The target is a bacterial transposase IS200-like domain-containing protein.

Target sequence: MPGTYSQILLHIVYSTKHREPWITDDIAERLYSYIGGIVRAEGGSLYSIGGIEDHVHLYLRWKPGTAVSDLMRTVKARSSLWIHNTFPHMAAFAWQEGYSVFSVSKSQEDAVKRYIATQAEHHQKGDFKSELLRLLRAHGVEFEERYVFD

Starting nanobody, numbered sequentially rather than by an antibody scheme: QVQLVESGGGLVQAGGSLRLSCAASGRTSSLYTMGWFRQAPGKEREFVAAIRRSGGSTYYADSVKGRFTISRDNAKNTVYLQMNSLKPEDTAVYYCAASYWLLFLFIEELFNYWGQGTQVTVSS

Backbone model:
């Protein structure tokens, strides 16, 4: 009698629209906690979330029966609405279109965890582009650098 | 960067109490998660307790729930671990740890900064 067994670990990265520095220190913890609630409500397990003012990193376990794109659409829609309702001065807030997602294999799990945990430099402004390029290369994702940030 | 300095360790009789402190200095404004791990001789480092920057969300290992209380003073950038009803099994080096990520899973790989540790010994 076969059963379905899976462990799907994902690292997801996405930014605010135009990389506007909306996620200031005074709202970040509340926003991150709210996103964690959305991930849990959609059947996932968020392990950690962080970032700086213009982008967010999610490290999570996901389920095989639902597309990652469905999760991210829900996260973006619900977190945008929550921001608009909670912070009147952020009516112009928006997320970028799209996101990057990377699977975490068992053979690379410790290296990816250490990479995520040691991103001390991500507090520096402007580092999102170089950070994303490093992640794309480390995971063997094909890309042309000139198109990554269109 | 961030430096973490623990204090308050020592020798205490079983059933007694001890309070650990961890003072953070440097770029501390984005430390969204701080906590305590411990390591007994010959064992892996294990999670004890964590607290978020807001101070309202606390997390405990099952082995210490009801006996240990973690708290935070953001004005002093200091985290405390109040340890009551201590048992010989609580004997370990206690490490303060911090992450600039909001953590939902408390494993050592997700913490960015570590103190040097303070010894806690519980005699029977």
């Amino acid at each position: 009698m076969p059963g379905t067994y899976s462990q799907i670990l994902l690292h997801i990265v996405y930014s605010t629209k135009h990389r506007e520095p909306w996620i200031t220190d005074d709202i970040a913890e509340r926003l991150y906690s709210y996103i964690g609630g959305i991930v849990r409500a959609e059947g996932g397990s968020l392990y950690s979330i962080g970032g700086i003012e213009d982008h967010v990193h999610l490290y999570l376990r996901w389920k095989p029966g639902t597309a990652v794109s469905d999760l991210m659409r829900t996260v973006k829609a619900r977190s945008s609405l929550w921001i608009h309702n909670t912070f009147p001065h952020m009516a112009a807030f928006a997320w970028q279109e799209g996101y990057s997602v990377f699977s975490v294999s068992k053979s690379q799990e410790d290296a990816v965890k250490r990479y995520i945990a040691t991103q001390a430099e991500h507090h520096q402004k402007g580092d999102f582009k170089s950070e994303l390029l490093r992640l794309l290369r480390a995971h063997g994702v094909e890309f042309e650098e000139r198109y990554v940030f269109d | 960067q961030v430096q973490l300095v623990e204090s308050g360790g020592g020798l205490v009789q079983a059933g007694g109490s001890l309070r650990l402190s961890c003072a953070a200095s440097g770029r501390t404004s984005s430390l969204y998660t701080m906590g305590w791990f411990r390591q007994a001789p010959g064992k892996e480092r294990e999670f004890v307790a964590a607290i978020r920057r807001s101070g309202g969300s606390t997390y405990y290992a099952d082995s210490v729930k009801g006996r240990f209380t973690i708290s935070r003073d953001n004005a002093k950038n200091t985290v405390y671990l109040q340890m009551n009803s201590l048992k010989p099994e609580d004997t370990a080096v206690y490490y303060c740890a911090a992450s600039y990520w909001l953590l939902f899973l408390f494993i050592e790989e997700l913490f960015n900064y570590w103190g040097q540790g303070t010894q806690v010994t519980v005699s029977s």

Every structure and outcome here is a computer prediction, and none has been tested in the lab.

## Candidate 1: W101Q

What happens when Trp101, in the nanobody's CDR3, becomes glutamine?

Prediction: W101Q is a better predicted binder and becomes the parent for the next candidate. Tryptophan lies against target strand residues Ser48, Ile49, Gly50 and His57, plus helical Ile116. Glutamine keeps all of these but His57 and adds hydrogen bonds to Ser48 and the backbone of Ala117. A slimmer side chain may fit more easily between strand and helix.

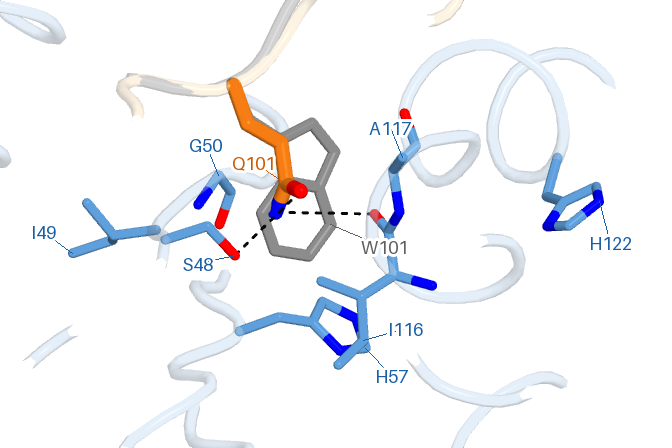
W101Q, with the old side chain in gray, the new one in orange and target residues, including Ser48, Ile116 and Ala117, in blue. The close-ups each come from a single predicted structure, whose polar contacts are dashed; some don't hold up in repeat predictions, and the text doesn't count them.

## Candidate 2: R52W

How does tryptophan do in place of Arg52 in CDR2?

Prediction: R52W gives a better predicted binder and is carried forward. Arginine hydrogen-bonds to the target's Ser33, whereas tryptophan rests against both Ser33 and Glu29. Covering this helix with a broad ring appears to be worth more than the hydrogen bond.

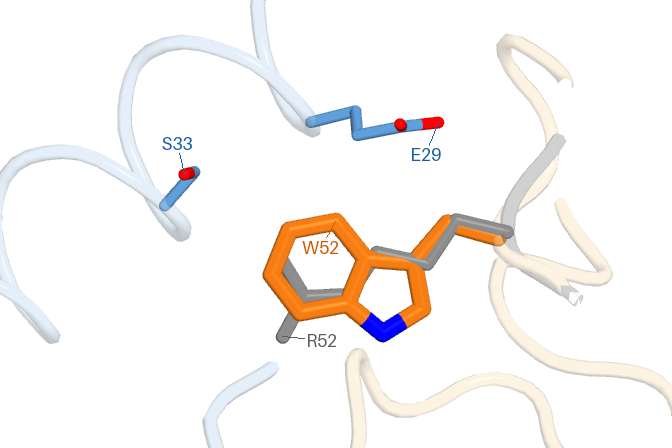
R52W beside target Glu29 and Ser33.

## Candidate 3: L102Y and I107R

What if CDR3 takes tyrosine at 102 and arginine at 107?

Prediction: The pair makes a much poorer predicted binder, so the parent stays. Tyr102 gains a hydrogen bond to target Glu29 but loses leucine's contact with Ser33. Arg107 gives up isoleucine's packing against target Lys113, forming a salt bridge with the target's Glu109 while approaching its similarly charged Lys106. The nanobody shifts, and CDR1 loses its hydrogen bonds to target Asp25. Either mutation could be responsible.

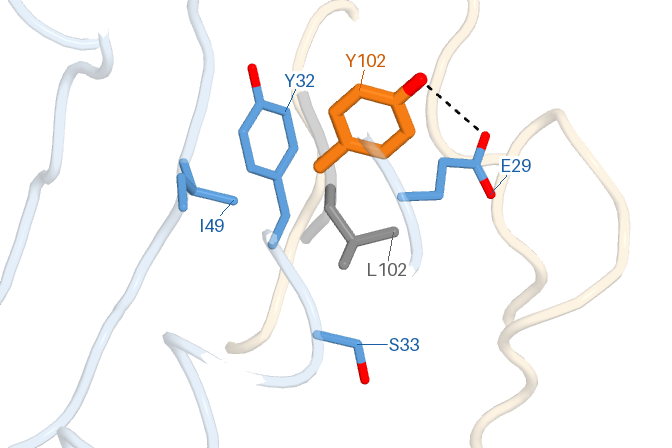
L102Y with target Glu29, Tyr32, Ser33 and Ile49.

## Candidate 4: Y32N

Can asparagine stand in for Tyr32 in the nanobody's CDR1?

Prediction: Y32N is a far poorer predicted binder and is dropped. The tyrosine hydrogen-bonds to target Asp25 and nestles against Ala28, Glu29 and the target's own Tyr32. Asparagine only grazes that last residue, and the nanobody's Ser30 also lets go of Asp25. The site seems to need tyrosine's combination of ring and hydroxyl.

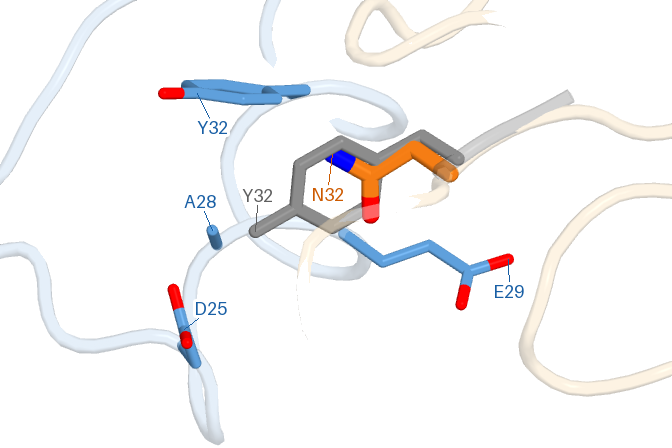
Y32N with target Asp25, Ala28, Glu29 and Tyr32.

## Candidate 5: Y100F and L103W

What comes of placing phenylalanine at 100 and tryptophan at 103 in CDR3?

Prediction: Together they yield a much poorer predicted binder, and neither is kept. In the parent, Tyr100 touches target Ala120 and Glu121, and Leu103 sits against Ser48. The mutant cannot be placed reliably on the target, so its contacts are unknown. Tryptophan might crowd the strand, but its effect cannot be separated from the loss of tyrosine's hydroxyl.

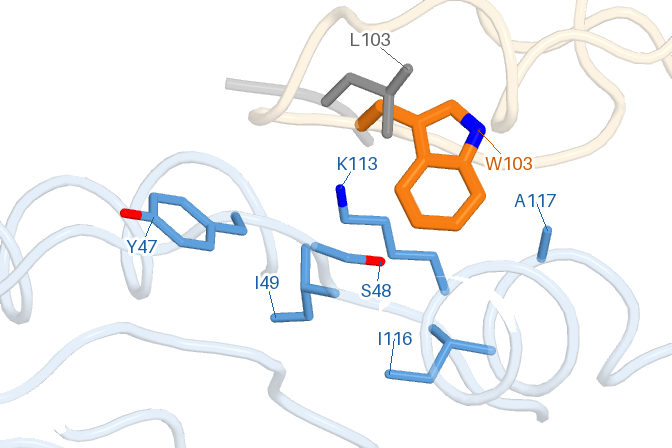
L103W near target Tyr47, Ser48, Ile49 and Ile116.

## Candidate 6: F104S and L110G

How does CDR3 respond to serine at 104 and glycine at 110?

Prediction: This candidate is a far poorer predicted binder, leaving the parent in place. Phe104 normally covers target Gly36, Leu46 and Tyr47, where helix meets strand, while Leu110 leans on Lys113. Both mutations remove hydrophobic surface, a plausible cause, but no dependable binding arrangement emerges to show which matters more.

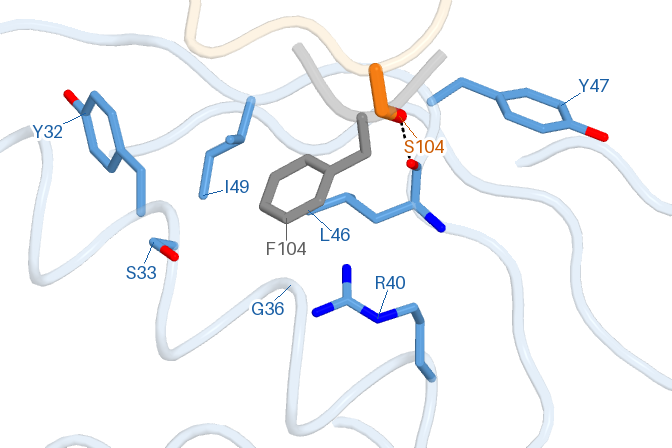
F104S near target Gly36, Leu46 and Tyr47.

## Candidate 7: R53I

What does isoleucine do at CDR2's Arg53?

Prediction: A much poorer predicted binder results, and arginine stays. Arg53 lies along target Asp25 and hydrogen-bonds to that residue's backbone, while its own backbone bonds to Glu29. Isoleucine merely brushes Glu29. The nanobody's Gly55 picks up a backbone bond to Glu29, but Ser54 loses its side-chain bond there. A branched, nonpolar residue may unsettle how the loop meets this acidic patch.

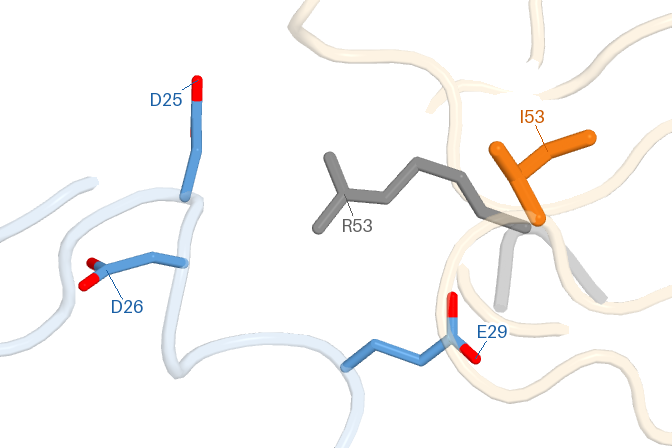
R53I beside target Asp25, Asp26 and Glu29.

## Candidate 8: R53Y and Q101F

What about tyrosine at 53 in CDR2 with phenylalanine at 101 in CDR3?

Prediction: The result is a comparable predicted binder, and the parent is retained. Tyr53 loses target Asp25 but, unlike isoleucine, preserves the backbone hydrogen bond to Glu29. Phe101 stays against target Ser48, Ile49 and Gly50, exchanging Ile116 and Ala117 for His57 and Ala120. Both mutations may be neutral, or one may offset the other.

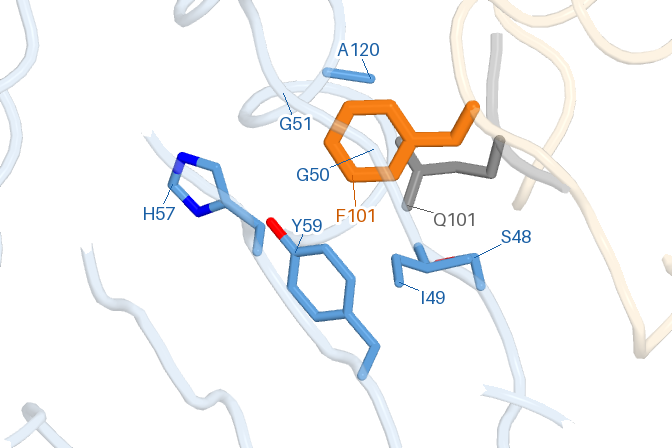
Q101F with target Ser48, Ile49, Gly50, His57 and Ala120.

## Candidate 9: Y100G

What follows when glycine replaces Tyr100 in CDR3?

Prediction: Y100G is neither a better nor a poorer predicted binder, and it is not adopted. Contacts with target Ala120 and Glu121 give way to a faint touch on Ala117, and the nanobody's Asn112 trades its hydrogen bond to Ala117 for contact with Thr118. The ring apparently contributes little. That hints at L103W as the trouble in candidate 5, though it is never tested alone.

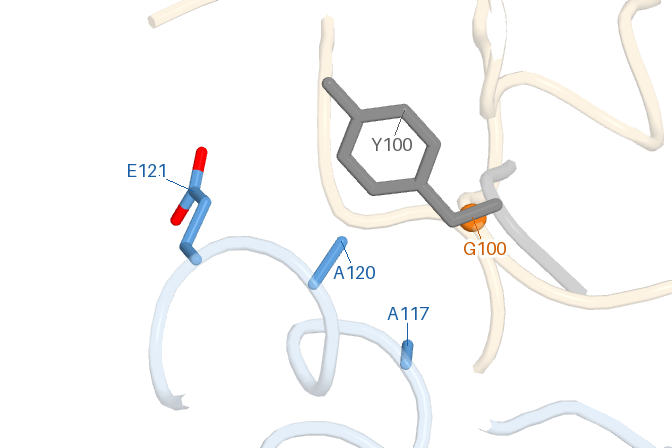
Y100G near target Ala117, Ala120 and Glu121.

## Candidate 10: Y32N and L105Y

How does Y32N in CDR1 fare alongside tyrosine at 105 in CDR3?

Prediction: The combination is a far poorer predicted binder and is set aside. The parent's Leu105 rests against target Tyr47 and shares a backbone hydrogen bond with it, but the mutant's position is too uncertain for comparison. Since Y32N is very costly by itself, this shows only that L105Y does not rescue it.

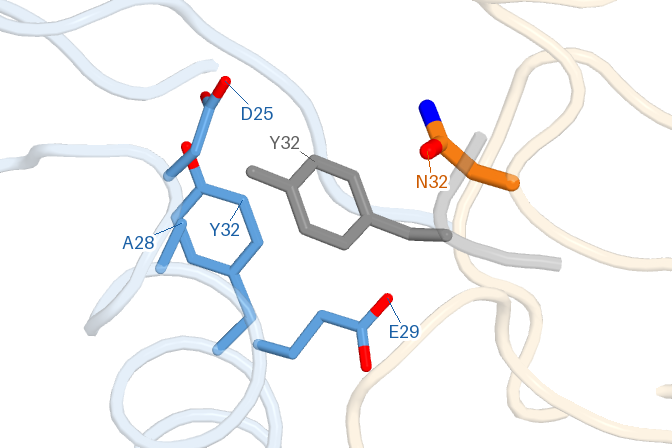
Y32N amid target Asp25, Ala28, Glu29 and Tyr32.

## Candidate 11: Y32R

How does arginine compare with the nanobody's Tyr32?

Prediction: Y32R makes a much poorer predicted binder, so tyrosine remains. Arginine forms a salt bridge with target Asp25 and still touches the target's Tyr32, but loses Ala28 and Glu29. The nanobody's Ser30 and Arg53 also lose their hydrogen bonds to this helix. Matching the charge seems a poor exchange for the ring's fit.

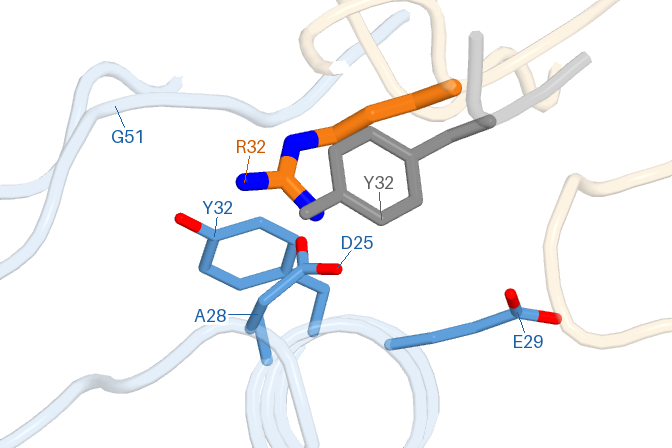
Y32R with target Asp25, Ala28, Glu29 and Tyr32.

## Candidate 12: L102G

What happens if Leu102 in CDR3 is reduced to glycine?

Prediction: The parent stays, because L102G is a far poorer predicted binder. The backbone hydrogen bond to target Ile49 survives, but packing against the target's Glu29, Tyr32 and Ser33 disappears. The nanobody's Tyr32 also loses hold of Asp25 and Ala28. Leucine probably fills the space against the helix and helps seat CDR1.

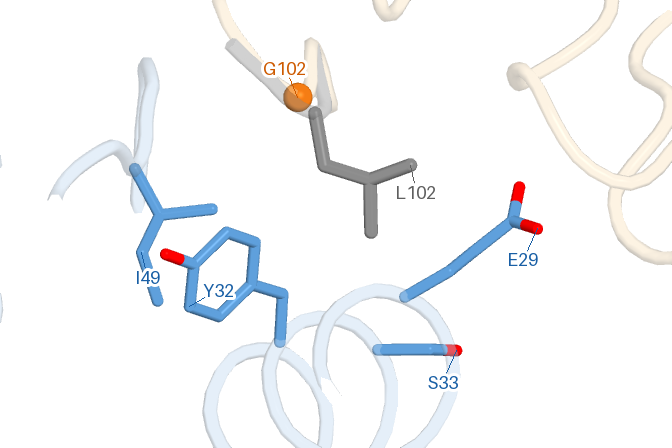
L102G with target Glu29, Tyr32, Ser33 and Ile49.

## Candidate 13: Y32K

Does lysine suit position 32 of CDR1?

Prediction: Y32K is a much poorer predicted binder and is discarded. No trustworthy placement is found, so it is unclear what replaces tyrosine's contacts with the target helix around Asp25 and Glu29. Like asparagine and arginine, lysine lacks the aromatic ring this spot appears to favor.

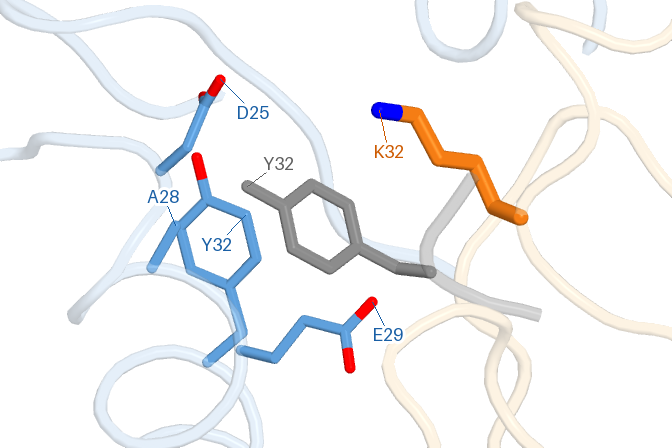
Y32K near target Asp25, Ala28, Glu29 and Tyr32.

## Candidate 14: S30R and N112K

What do arginine at 30 in CDR1 and lysine at 112 in CDR3 do together?

Prediction: They produce a better predicted binder, which becomes the parent. Ser30 offers just a hydrogen bond to target Asp25. Arg30 holds Asp25 through its backbone and reaches farther, touching Ile52, bonding to the backbone of Ile23 and forming a salt bridge with Glu53. Lys112 exchanges asparagine's contacts with target Ala117 for packing against Thr118 and a salt bridge with Glu121. The nanobody's Arg53 also gains a salt bridge with Asp25. Long, positive side chains plausibly suit these acidic edges, though neither mutation can be credited alone.

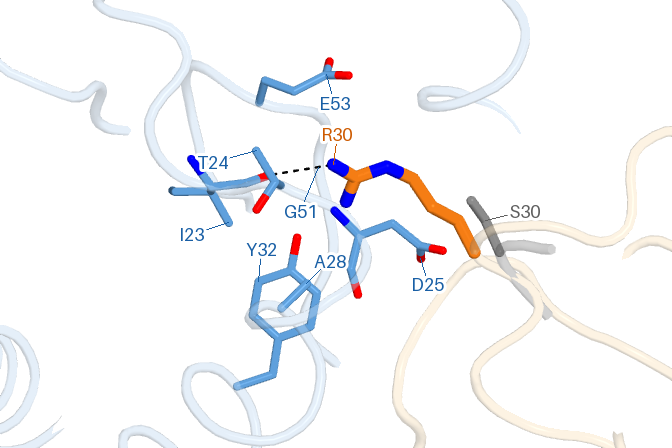
S30R with target Ile23, Asp25 and Glu53.

## Candidate 15: L102M

Can methionine take over from Leu102 in CDR3?

Prediction: L102M is a poorer predicted binder, and leucine is kept. Methionine touches the same target residues, Glu29, Tyr32 and Ser33, and retains the backbone bond to Ile49, so the contacts do not explain the difference. Leucine's branched shape may simply fit more snugly.

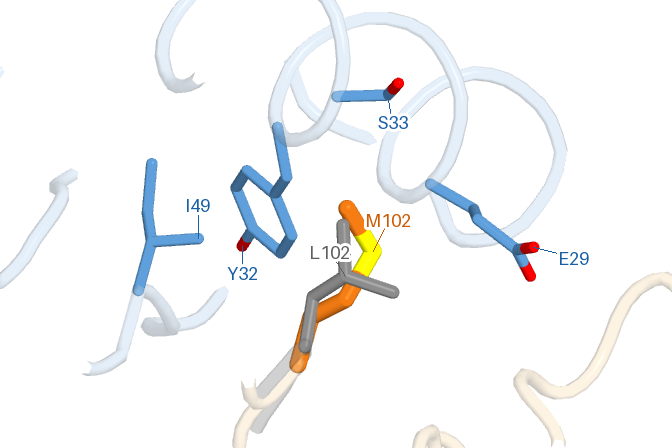
L102M with target Glu29, Tyr32, Ser33 and Ile49.

## Candidate 16: F104G

What is the effect of glycine at CDR3's Phe104?

Prediction: F104G yields a far poorer predicted binder and is not kept. The backbone still bonds to target Tyr47, but the ring's packing against Gly36, Leu46 and Tyr47 is gone. In CDR1, Arg30 gains a salt bridge with target Asp25 but loses Ile23 and Ile52, and the nanobody's Tyr32 loses its bond to Asp25. The ring likely anchors the loop in the space left by the target's tiny Gly36, which also fits candidate 6.

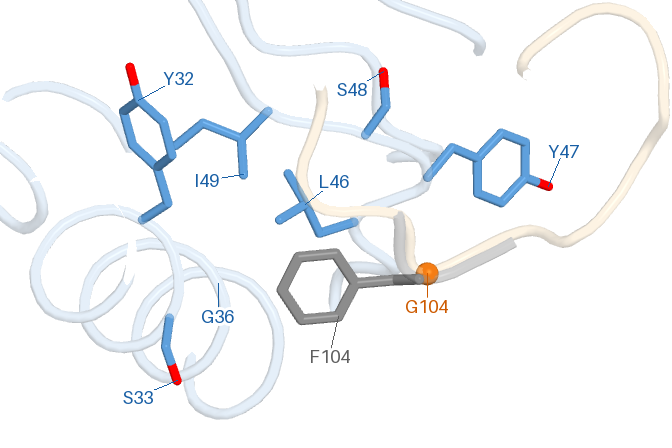
F104G near target Gly36, Leu46 and Tyr47.

## Candidate 17: S29K

What does lysine bring in place of Ser29 in CDR1?

Prediction: S29K is about as good a predicted binder as the parent, which stands. Serine skims target Asp25, and lysine lies more fully against it without forming a salt bridge. Extra contact at this edge appears to add little.

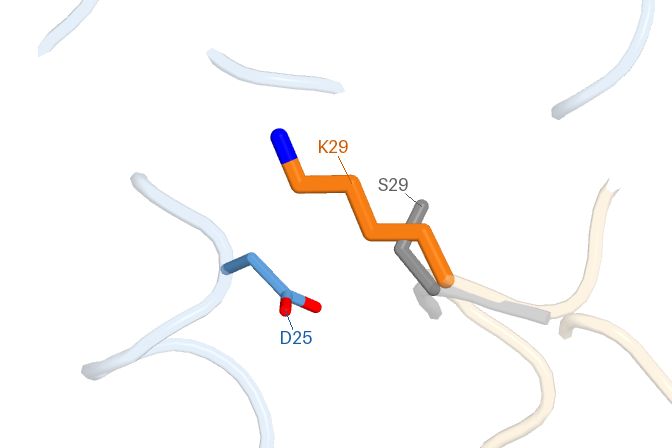
S29K beside target Asp25.

## The final design

The best design is candidate 14, carrying S30R, R52W, W101Q and N112K. It is a far better predicted binder than the starting nanobody, and its interface is modelled with confidence.

Final sequence: QVQLVESGGGLVQAGGSLRLSCAASGRTSRLYTMGWFRQAPGKEREFVAAIWRSGGSTYYADSVKGRFTISRDNAKNTVYLQMNSLKPEDTAVYYCAASYQLLFLFIEELFKYWGQGTQVTVSS

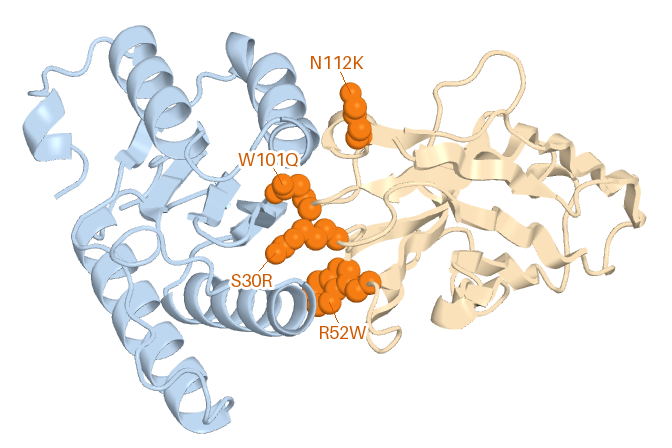
The final complex, with the target in pale blue, the nanobody in pale orange and side chains that differ from the start as orange spheres.

## What this target wants

The predictions favor a CDR3 that runs along the target's strand, making backbone hydrogen bonds to Tyr47 and Ile49. Those bonds need side-chain packing beside them, with leucine preferred at nanobody position 102 and the phenylalanine ring retained at 104. Glutamine does better than tryptophan at 101, while the ring at 100 looks dispensable.

Against the target helix spanning Asp25 to Ser33, the predictions favor tyrosine at nanobody position 32 and tryptophan at 52. Arginine suits 53, where isoleucine is costly and tyrosine is tolerated in combination with Q101F. At the edges, Arg30 and Lys112 are favored as a pair, reaching the target's Glu53 and Glu121.

The changes to avoid are glycine at nanobody positions 102 or 104, and asparagine, arginine or lysine at 32. Positive charge appears most useful where it extends the interface and leaves that central packing intact.